Scientist: What is the target, and where does the antibody sit on it?

Colleague: It is a nonstructural protein from an unclassified Microviridae phage, or possibly one domain of it. The site is mostly strands and a hydrophobic loop, bordered by helices. Structures and binding effects alike are computed here, from a model's assessment of the interface, rather than measured.

Scientist: The target sequence is: MILSVYSIRDCKSGFLRPSVDINDLVAIRAFSHAVVNSPDVLSSYCKDFDLYQIATFDDETGEISPIFPPAHIISGPDAFRQLAGSGGDV

The starting antibody Fv, numbered sequentially along each chain, is: VH: QVQLVQSGAEVKKPGSSVKVSCKASGGTFSHAGFSWVRQAPGQGLEWMGGILVTTGETNYAQKFQGRVTITADESTSTAYMELSSLRSEDTAVYYCARRESRSETGGFRSVWGQGTMVTVSS VL: QSVLTQPPSVSGAPGQRVTISCTGGNSKNLNIKDVHWYQQLPGAAPKLLIYGNDERPSGVPDRFSGSQSGTSASLAITGLQADDEADYYCQSPLSKKKGQFFGGGTQLTVL

Structure prediction before any mutation:
Amino acid sequence: MILSVYSIRDCKSGFLRPSVDINDLVAIRAFSHAVVNSPDVLSSYCKDFDLYQIATFDDETGEISPIFPPAHIISGPDAFRQLAGSGGDV
Amino acid sequence: QVQLVQSGAEVKKPGSSVKVSCKASGGTFSHAGFSWVRQAPGQGLEWMGGILVTTGETNYAQKFQGRVTITADESTSTAYMELSSLRSEDTAVYYCARRESRSETGGFRSVWGQGTMVTVSS
Amino acid sequence: QSVLTQPPSVSGAPGQRVTISCTGGNSKNLNIKDVHWYQQLPGAAPKLLIYGNDERPSGVPDRFSGSQSGTSASLAITGLQADDEADYYCQSPLSKKKGQFFGGGTQLTVL
């Protein structure tokens, strides 16, 4: 199966530790939850963070294929809004 | 919606340089990744390189390494591609392209500029 | 040089099904795993038809479909229409290289 490799980018510090998910919906849900519910920097400064897809991962061969330019998925503010149920209004 | 509008056609002499602009409207420019793709008359698409705006990171196809420079200007929402040491083989239509943010369900969307014809002749 | 091989041309009659192949070549470092397909109508910029081997963007009819197996990808067009007459390109990232690589293109003629 081809999986997607995602990374949250902090405008101050760069791309953070990547994660592997099956699609954007799973990655967005995890990112949105982190933005809303974490007591850390993500929840306090959501405007500084964006979710990108940076590669694909083949779970049969172990191969990683980079995506350049990285694909922008969703901003922190939009992820917060979607979880709060207001994303459809914009 | 993102729209990309490129600069007009150019006629150049061998050995000179050309700089093509790609002005974006809509979307958020700072998140954008831009690619430059050319197409010689009657030929296929050829990726030249790209840039991630927010970092300034560029990557160039090996064929163009050393001759191409891709930049972006956030204040004008414009991406640029400059190709130097022009030869007759560089006669082509030059496209800029980007993907829109995938913040909603529905997958990738790819937006292309209208193309810029560059003719290199003596 | 393109490492993605497409047939130069294919043809079909209205209502028929055609397929266009995109093959990753013979290189040990080549792996075709995330293929995109573009349609280029005469005089126009390319338009994305299929991404991620088999996903359709909004607005692309379901008679366009993609598949991938091994080092090969395929675009299928069913219910062929005159307006489908165009050039079609596959594009893929390659293992260990940053960048996007296009196939040579396939000219589809509708008879």

The first step is VH H31N with VL K33Q. H31 hydrogen-bonds to target D50 and H72, while K33 touches I2 and forms a salt bridge with D58. What happens?

Colleague: The calculation favors the pair, and both mutations carry forward. N31 keeps H72 and trades D50 for a backbone hydrogen bond to target Y52. Q33 gives up the salt bridge but hydrogen-bonds to T56 and the E63 backbone. That neutral amide may suit these strands, though neither mutation is tested alone.

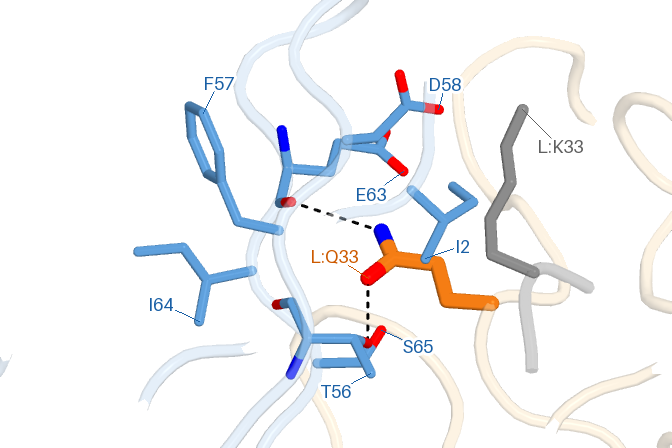
VL K33Q near target I2, T56, D58 and E63, with the old side chain gray, the new one orange and target residues blue. Each close-up shows one of several predicted models, with close polar atoms joined by dashes; only those that persist from model to model count as bonds in the text.

Scientist: What about VH S101M with VL K98V/Q100W? S101 hydrogen-bonds to target H72, K98 lies against P66 and F68, and Q100 bonds to the F68 backbone.

Colleague: It scores far below the best design so far, with no reliable placement of the antibody. Replacing two hydrogen-bonding side chains with bulkier hydrophobic ones may be responsible.

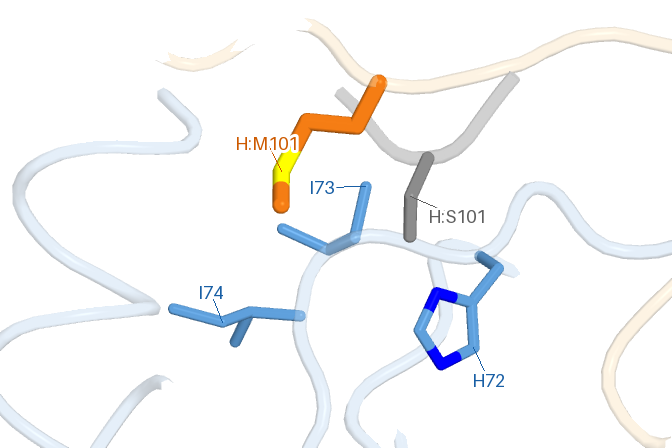
VH S101M overlaid on the earlier pose, near target H72, I73 and I74.

Scientist: And VH L52V with VL N31Y? L52 nestles against target F15, Y52 and P70, while VL N31 only grazes D58, T61 and E63.

Colleague: This is predicted to weaken binding greatly. V52 now meets F68, P69 and P70, and Y31 touches I2 as VL Q33 loses it. Valine may be too short to reach F15 and Y52.

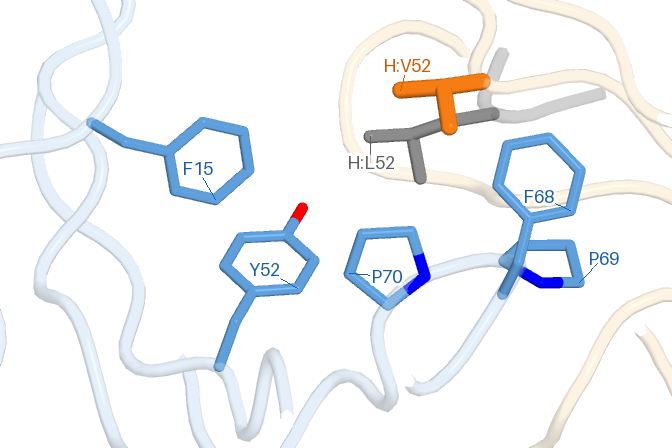
VH L52V among target F15, Y52, F68, P69 and P70.

Scientist: Take VH N31R/I51L/L52V. N31 bonds to target Y52 and H72, I51 skims F68 and P69, and L52 has those same hydrophobic contacts.

Colleague: It is strongly disfavored, and no dependable complex emerges. Shortening L52 is again a suspect, but the long arginine could also disturb the fit.

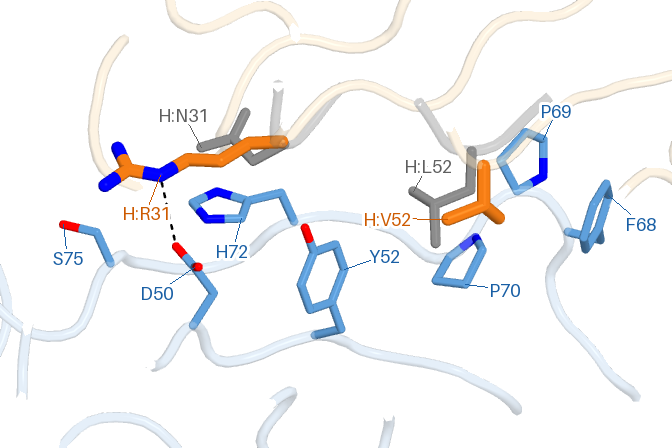
VH N31R/L52V near target D50, Y52, P70 and H72.

Scientist: How does VH L52K fare alone, changing the leucine against target F15, Y52 and P70?

Colleague: It scores far lower, without a trustworthy pose. This isolates position 52, and suggests the hydrophobic patch cannot compensate for burying a charge.

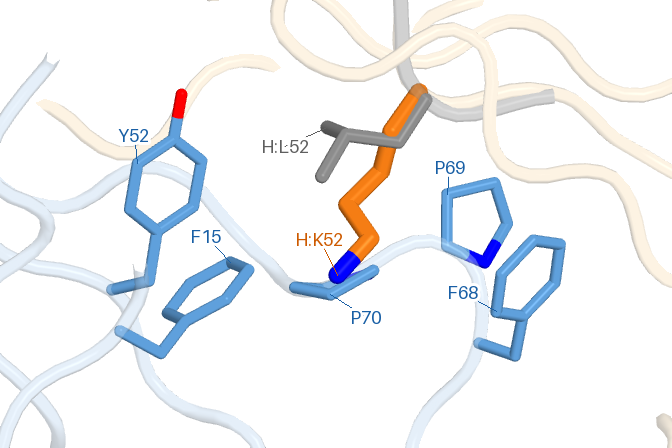
VH L52K overlaid on the earlier pose, near target F15, Y52 and P70.

Scientist: Next is VH I51P/T58V/R99G. These residues only brush target I67, F68 and P69.

Colleague: Predicted binding weakens sharply, and the antibody sits differently. P51 meets I67 and A71, while V58 and G99 make little or no contact. Proline and glycine may reshape the loops supporting the interface.

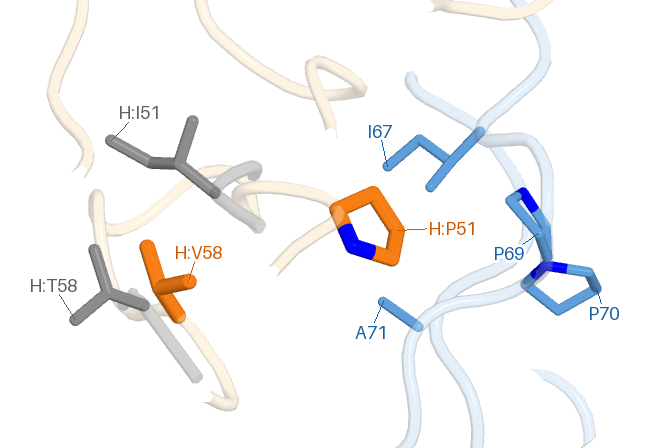
VH I51P/T58V, with the old binder overlaid on the new pose, near target I67, P69, P70 and A71.

Scientist: What of VH L52I/N59Y with VL S95A? L52 covers its patch, N59 rests on target F68, and the S95 backbone bonds to S65.

Colleague: The calculation disfavors it. Y59 spreads across F68, P69 and P70, but I52 keeps only P70 and A95 hardly reaches S65. VH T54 also loses R9. Leucine's shape may matter as well as its hydrophobicity.

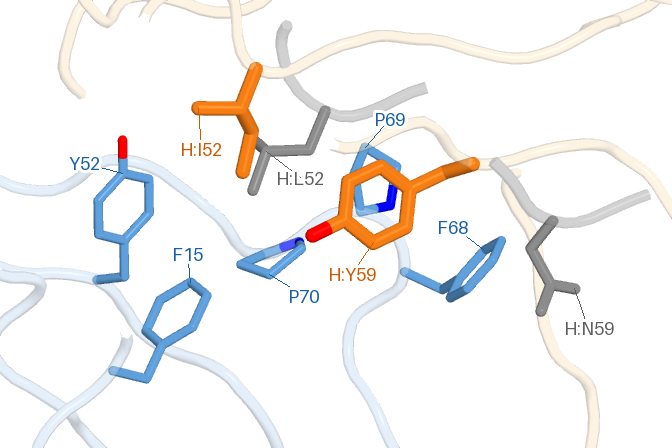
VH L52I/N59Y near target F15, Y52, F68, P69 and P70.

Scientist: Then VH R102K/S103E? R102 forms a salt bridge with target D24 and hydrogen-bonds to Q53 and H72. S103 bonds to the I73 backbone and touches I74.

Colleague: That falls far below the best design so far, leaving the pose uncertain. Glutamate may sit poorly beside hydrophobic I74 and acidic D78.

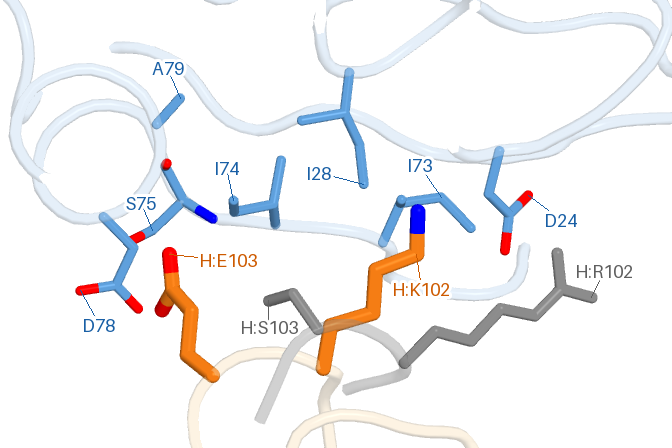
VH R102K/S103E overlaid on the earlier pose, near target D24, I73, I74 and D78.

Scientist: Now VH S35Y/R102K with VL K98N. S35 grazes target P69, R102 pairs with D24, and K98 lies along P66 and F68.

Colleague: Binding is predicted to weaken. Y35 contacts P69, and K102 keeps the salt bridge but loses Q53. N98 finds no stable partner, perhaps because it lacks lysine's long hydrocarbon stem.

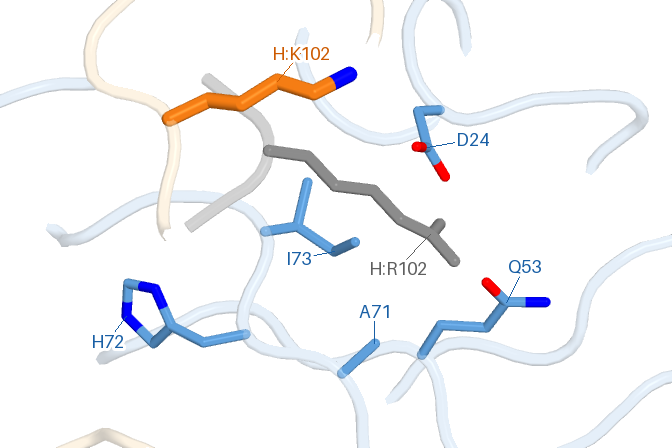
VH R102K near target D24, Q53, H72 and I73.

Scientist: What does VL D34L do? The aspartate rests against target T56.

Colleague: It scores above the best design so far and takes its place. L34 contacts both I2 and T56, so a hydrophobic side chain probably suits this surface better than a charge. Elsewhere, VL K96 gains E63 and S65, VH R99 pairs with D24, and VH R102 loses its bonds to Q53 and H72.

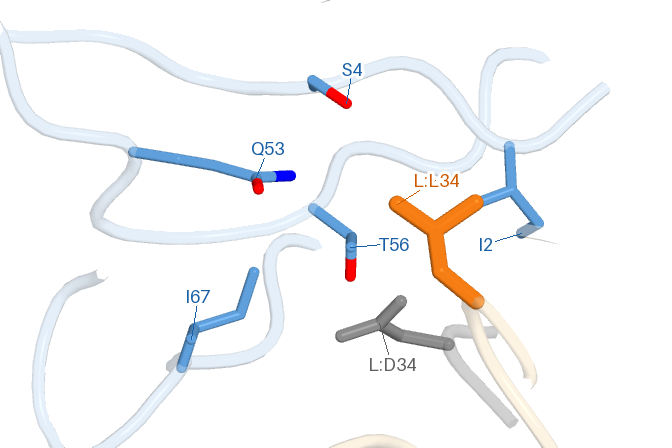
VL D34L near target I2, S4, Q53 and T56.

Scientist: Consider VH R102D/S103P. R102 now touches target D24, I28 and I73, and S103 touches D78.

Colleague: The prediction is essentially unchanged, so neither is kept. D102 has no lasting contact, while P103 meets I74 and D78 and makes a backbone bond to Q82. Either R102's salt bridge matters little here, or proline offsets its loss.

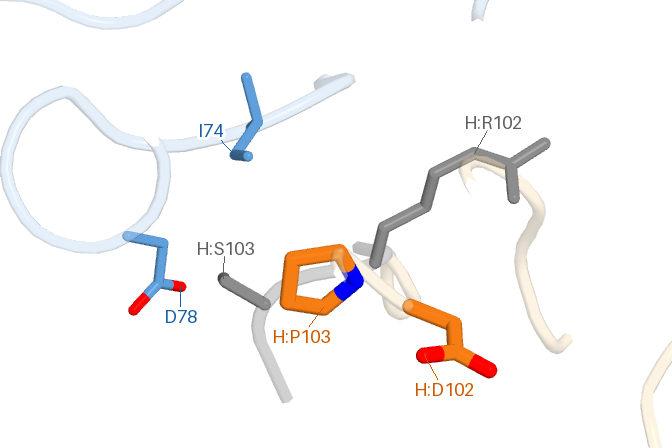
VH R102D/S103P, with the old binder overlaid on the new pose, near target I74 and D78.

Scientist: And VH T54Q? The threonine lies against target R9 and hydrogen-bonds to it.

Colleague: It scores lower. Q54 bonds to D50 instead, leaving R9 to VH T55, and VH R99 loses its salt bridge with D24. A compact, branched side chain may fit better beside R9.

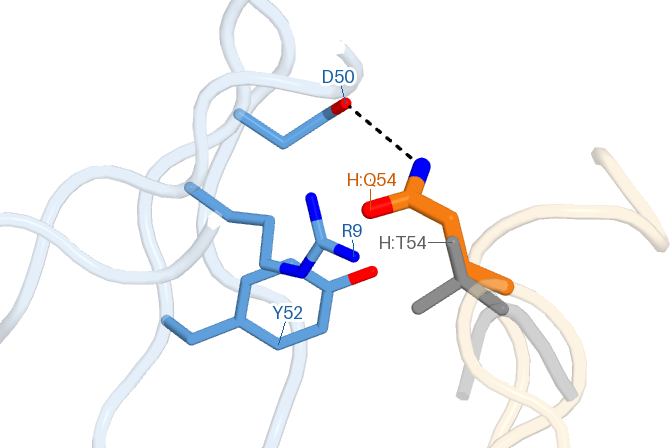
VH T54Q near target R9, D50 and Y52.

Scientist: How about VH N31H/T54V/S103P? N31 bonds to target Y52 and H72, T54 to R9, and S103 touches D78.

Colleague: This is predicted to strengthen binding and becomes the best design so far. The restored H31 regains D50 while keeping Y52 and H72. V54 stays against R9 without a hydrogen bond, and P103 rests on I74, possibly stiffening its loop. No single mutation can take the credit.

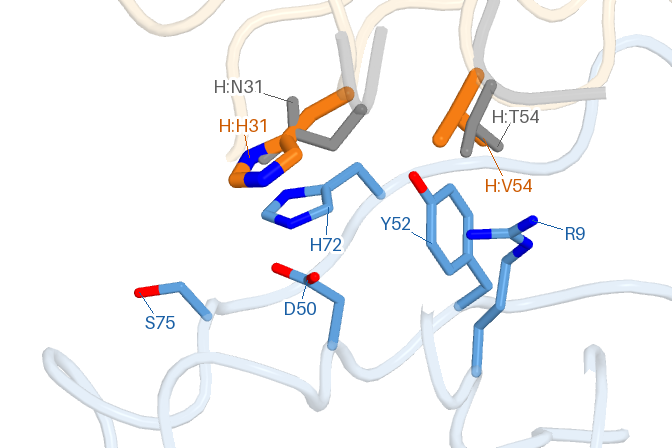
VH N31H/T54V near target R9, D50, Y52 and H72.

Scientist: Then VH G33F/R99M, where G33 just reaches target P69 and R99 lies against A71?

Colleague: The calculation strongly disfavors it and settles on no convincing pose. There may be no room for a ring where glycine sits, though losing arginine could also matter.

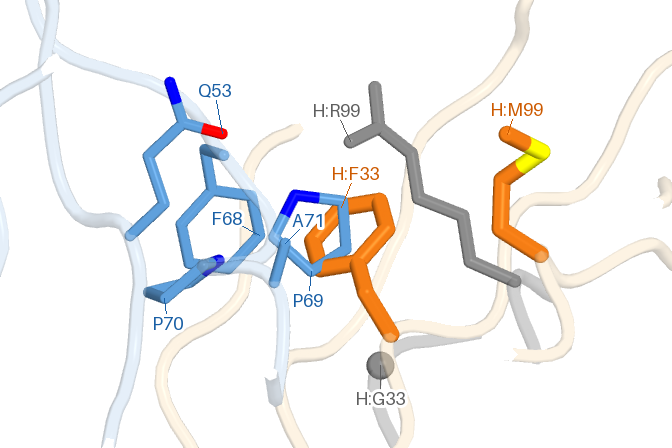
VH G33F/R99M overlaid on the earlier pose, near target F68, P69, P70 and A71.

Scientist: What about VH T55I? T55 makes only glancing contact with target R9 and F15.

Colleague: It scores far below the best design so far. I55 merely brushes R9, but the pose shifts, and VH S101 and VL Q100 lose their bonds to the H72 and F68 backbones. The local contacts don't explain so large an effect.

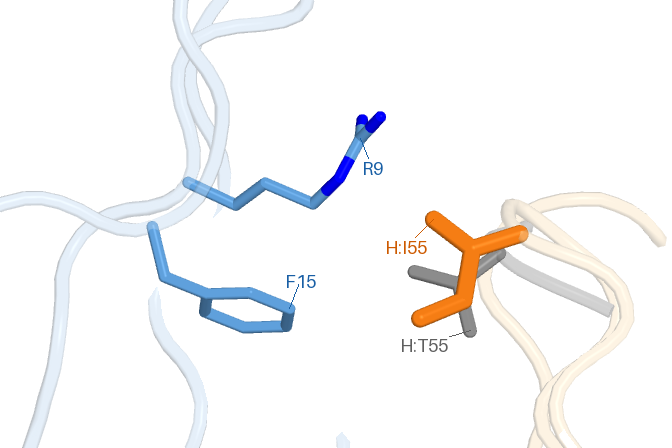
VH T55I near target R9 and F15.

Scientist: And VH T58V with VL L34V? T58 skims target F68, and L34 covers I2 and T56.

Colleague: It comes out about level and is not kept. V58 still skims F68, and V34 retains only T56. VL Q33 picks up I2 while losing S65, which may compensate.

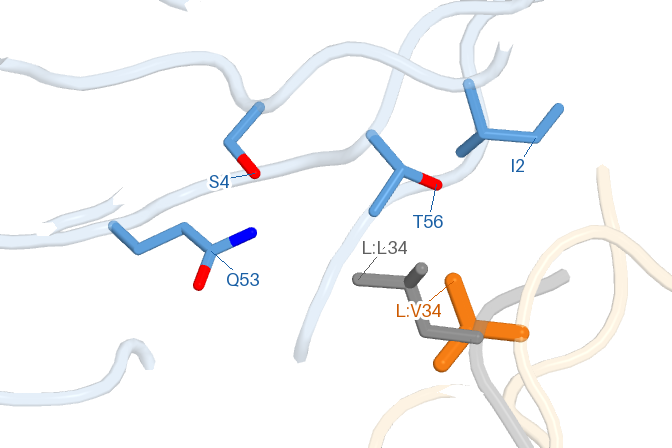
VL L34V near target I2, S4, Q53 and T56.

Scientist: Which design is best overall?

Colleague: The one carrying VH T54V/S103P and VL K33Q/D34L. It scores far above the start, with a confidently predicted interface. Its sequence is: VH: QVQLVQSGAEVKKPGSSVKVSCKASGGTFSHAGFSWVRQAPGQGLEWMGGILVVTGETNYAQKFQGRVTITADESTSTAYMELSSLRSEDTAVYYCARRESRPETGGFRSVWGQGTMVTVSS VL: QSVLTQPPSVSGAPGQRVTISCTGGNSKNLNIQLVHWYQQLPGAAPKLLIYGNDERPSGVPDRFSGSQSGTSASLAITGLQADDEADYYCQSPLSKKKGQFFGGGTQLTVL

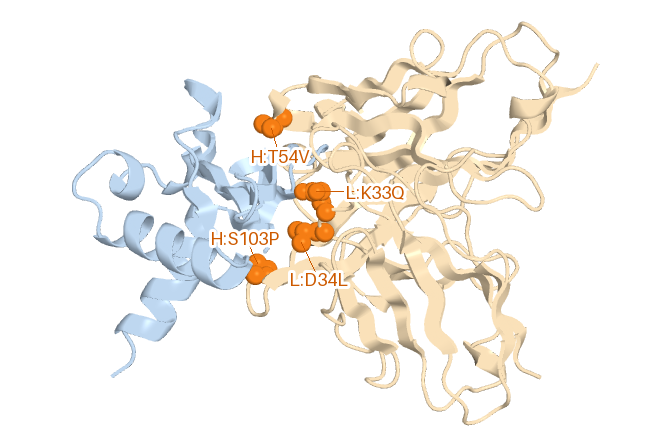
The final complex, with the target pale blue, the binder pale orange and side chains that differ from the start as orange spheres.

Scientist: So what does this target want from a binder?

Colleague: The predictions favor leucine at VH 52 against target F15 and P70, and a hydrophobic residue at VL 34 against T56 and I2. A compact side chain at VH 54 suits R9. Less certainly, since they come from combined mutations, they favor VH H31 bonding to D50 and H72, VH P103 on I74, and VL Q33 bonding to T56.

They also favor keeping VL K98 along P66 and F68, with VL Q100 and VH S101 bonding to the target backbone. They disfavor lysine at VH 52, glutamine at VH 54 and isoleucine at VH 55, and cast doubt on bulk at VH 33 or glutamate at VH 103.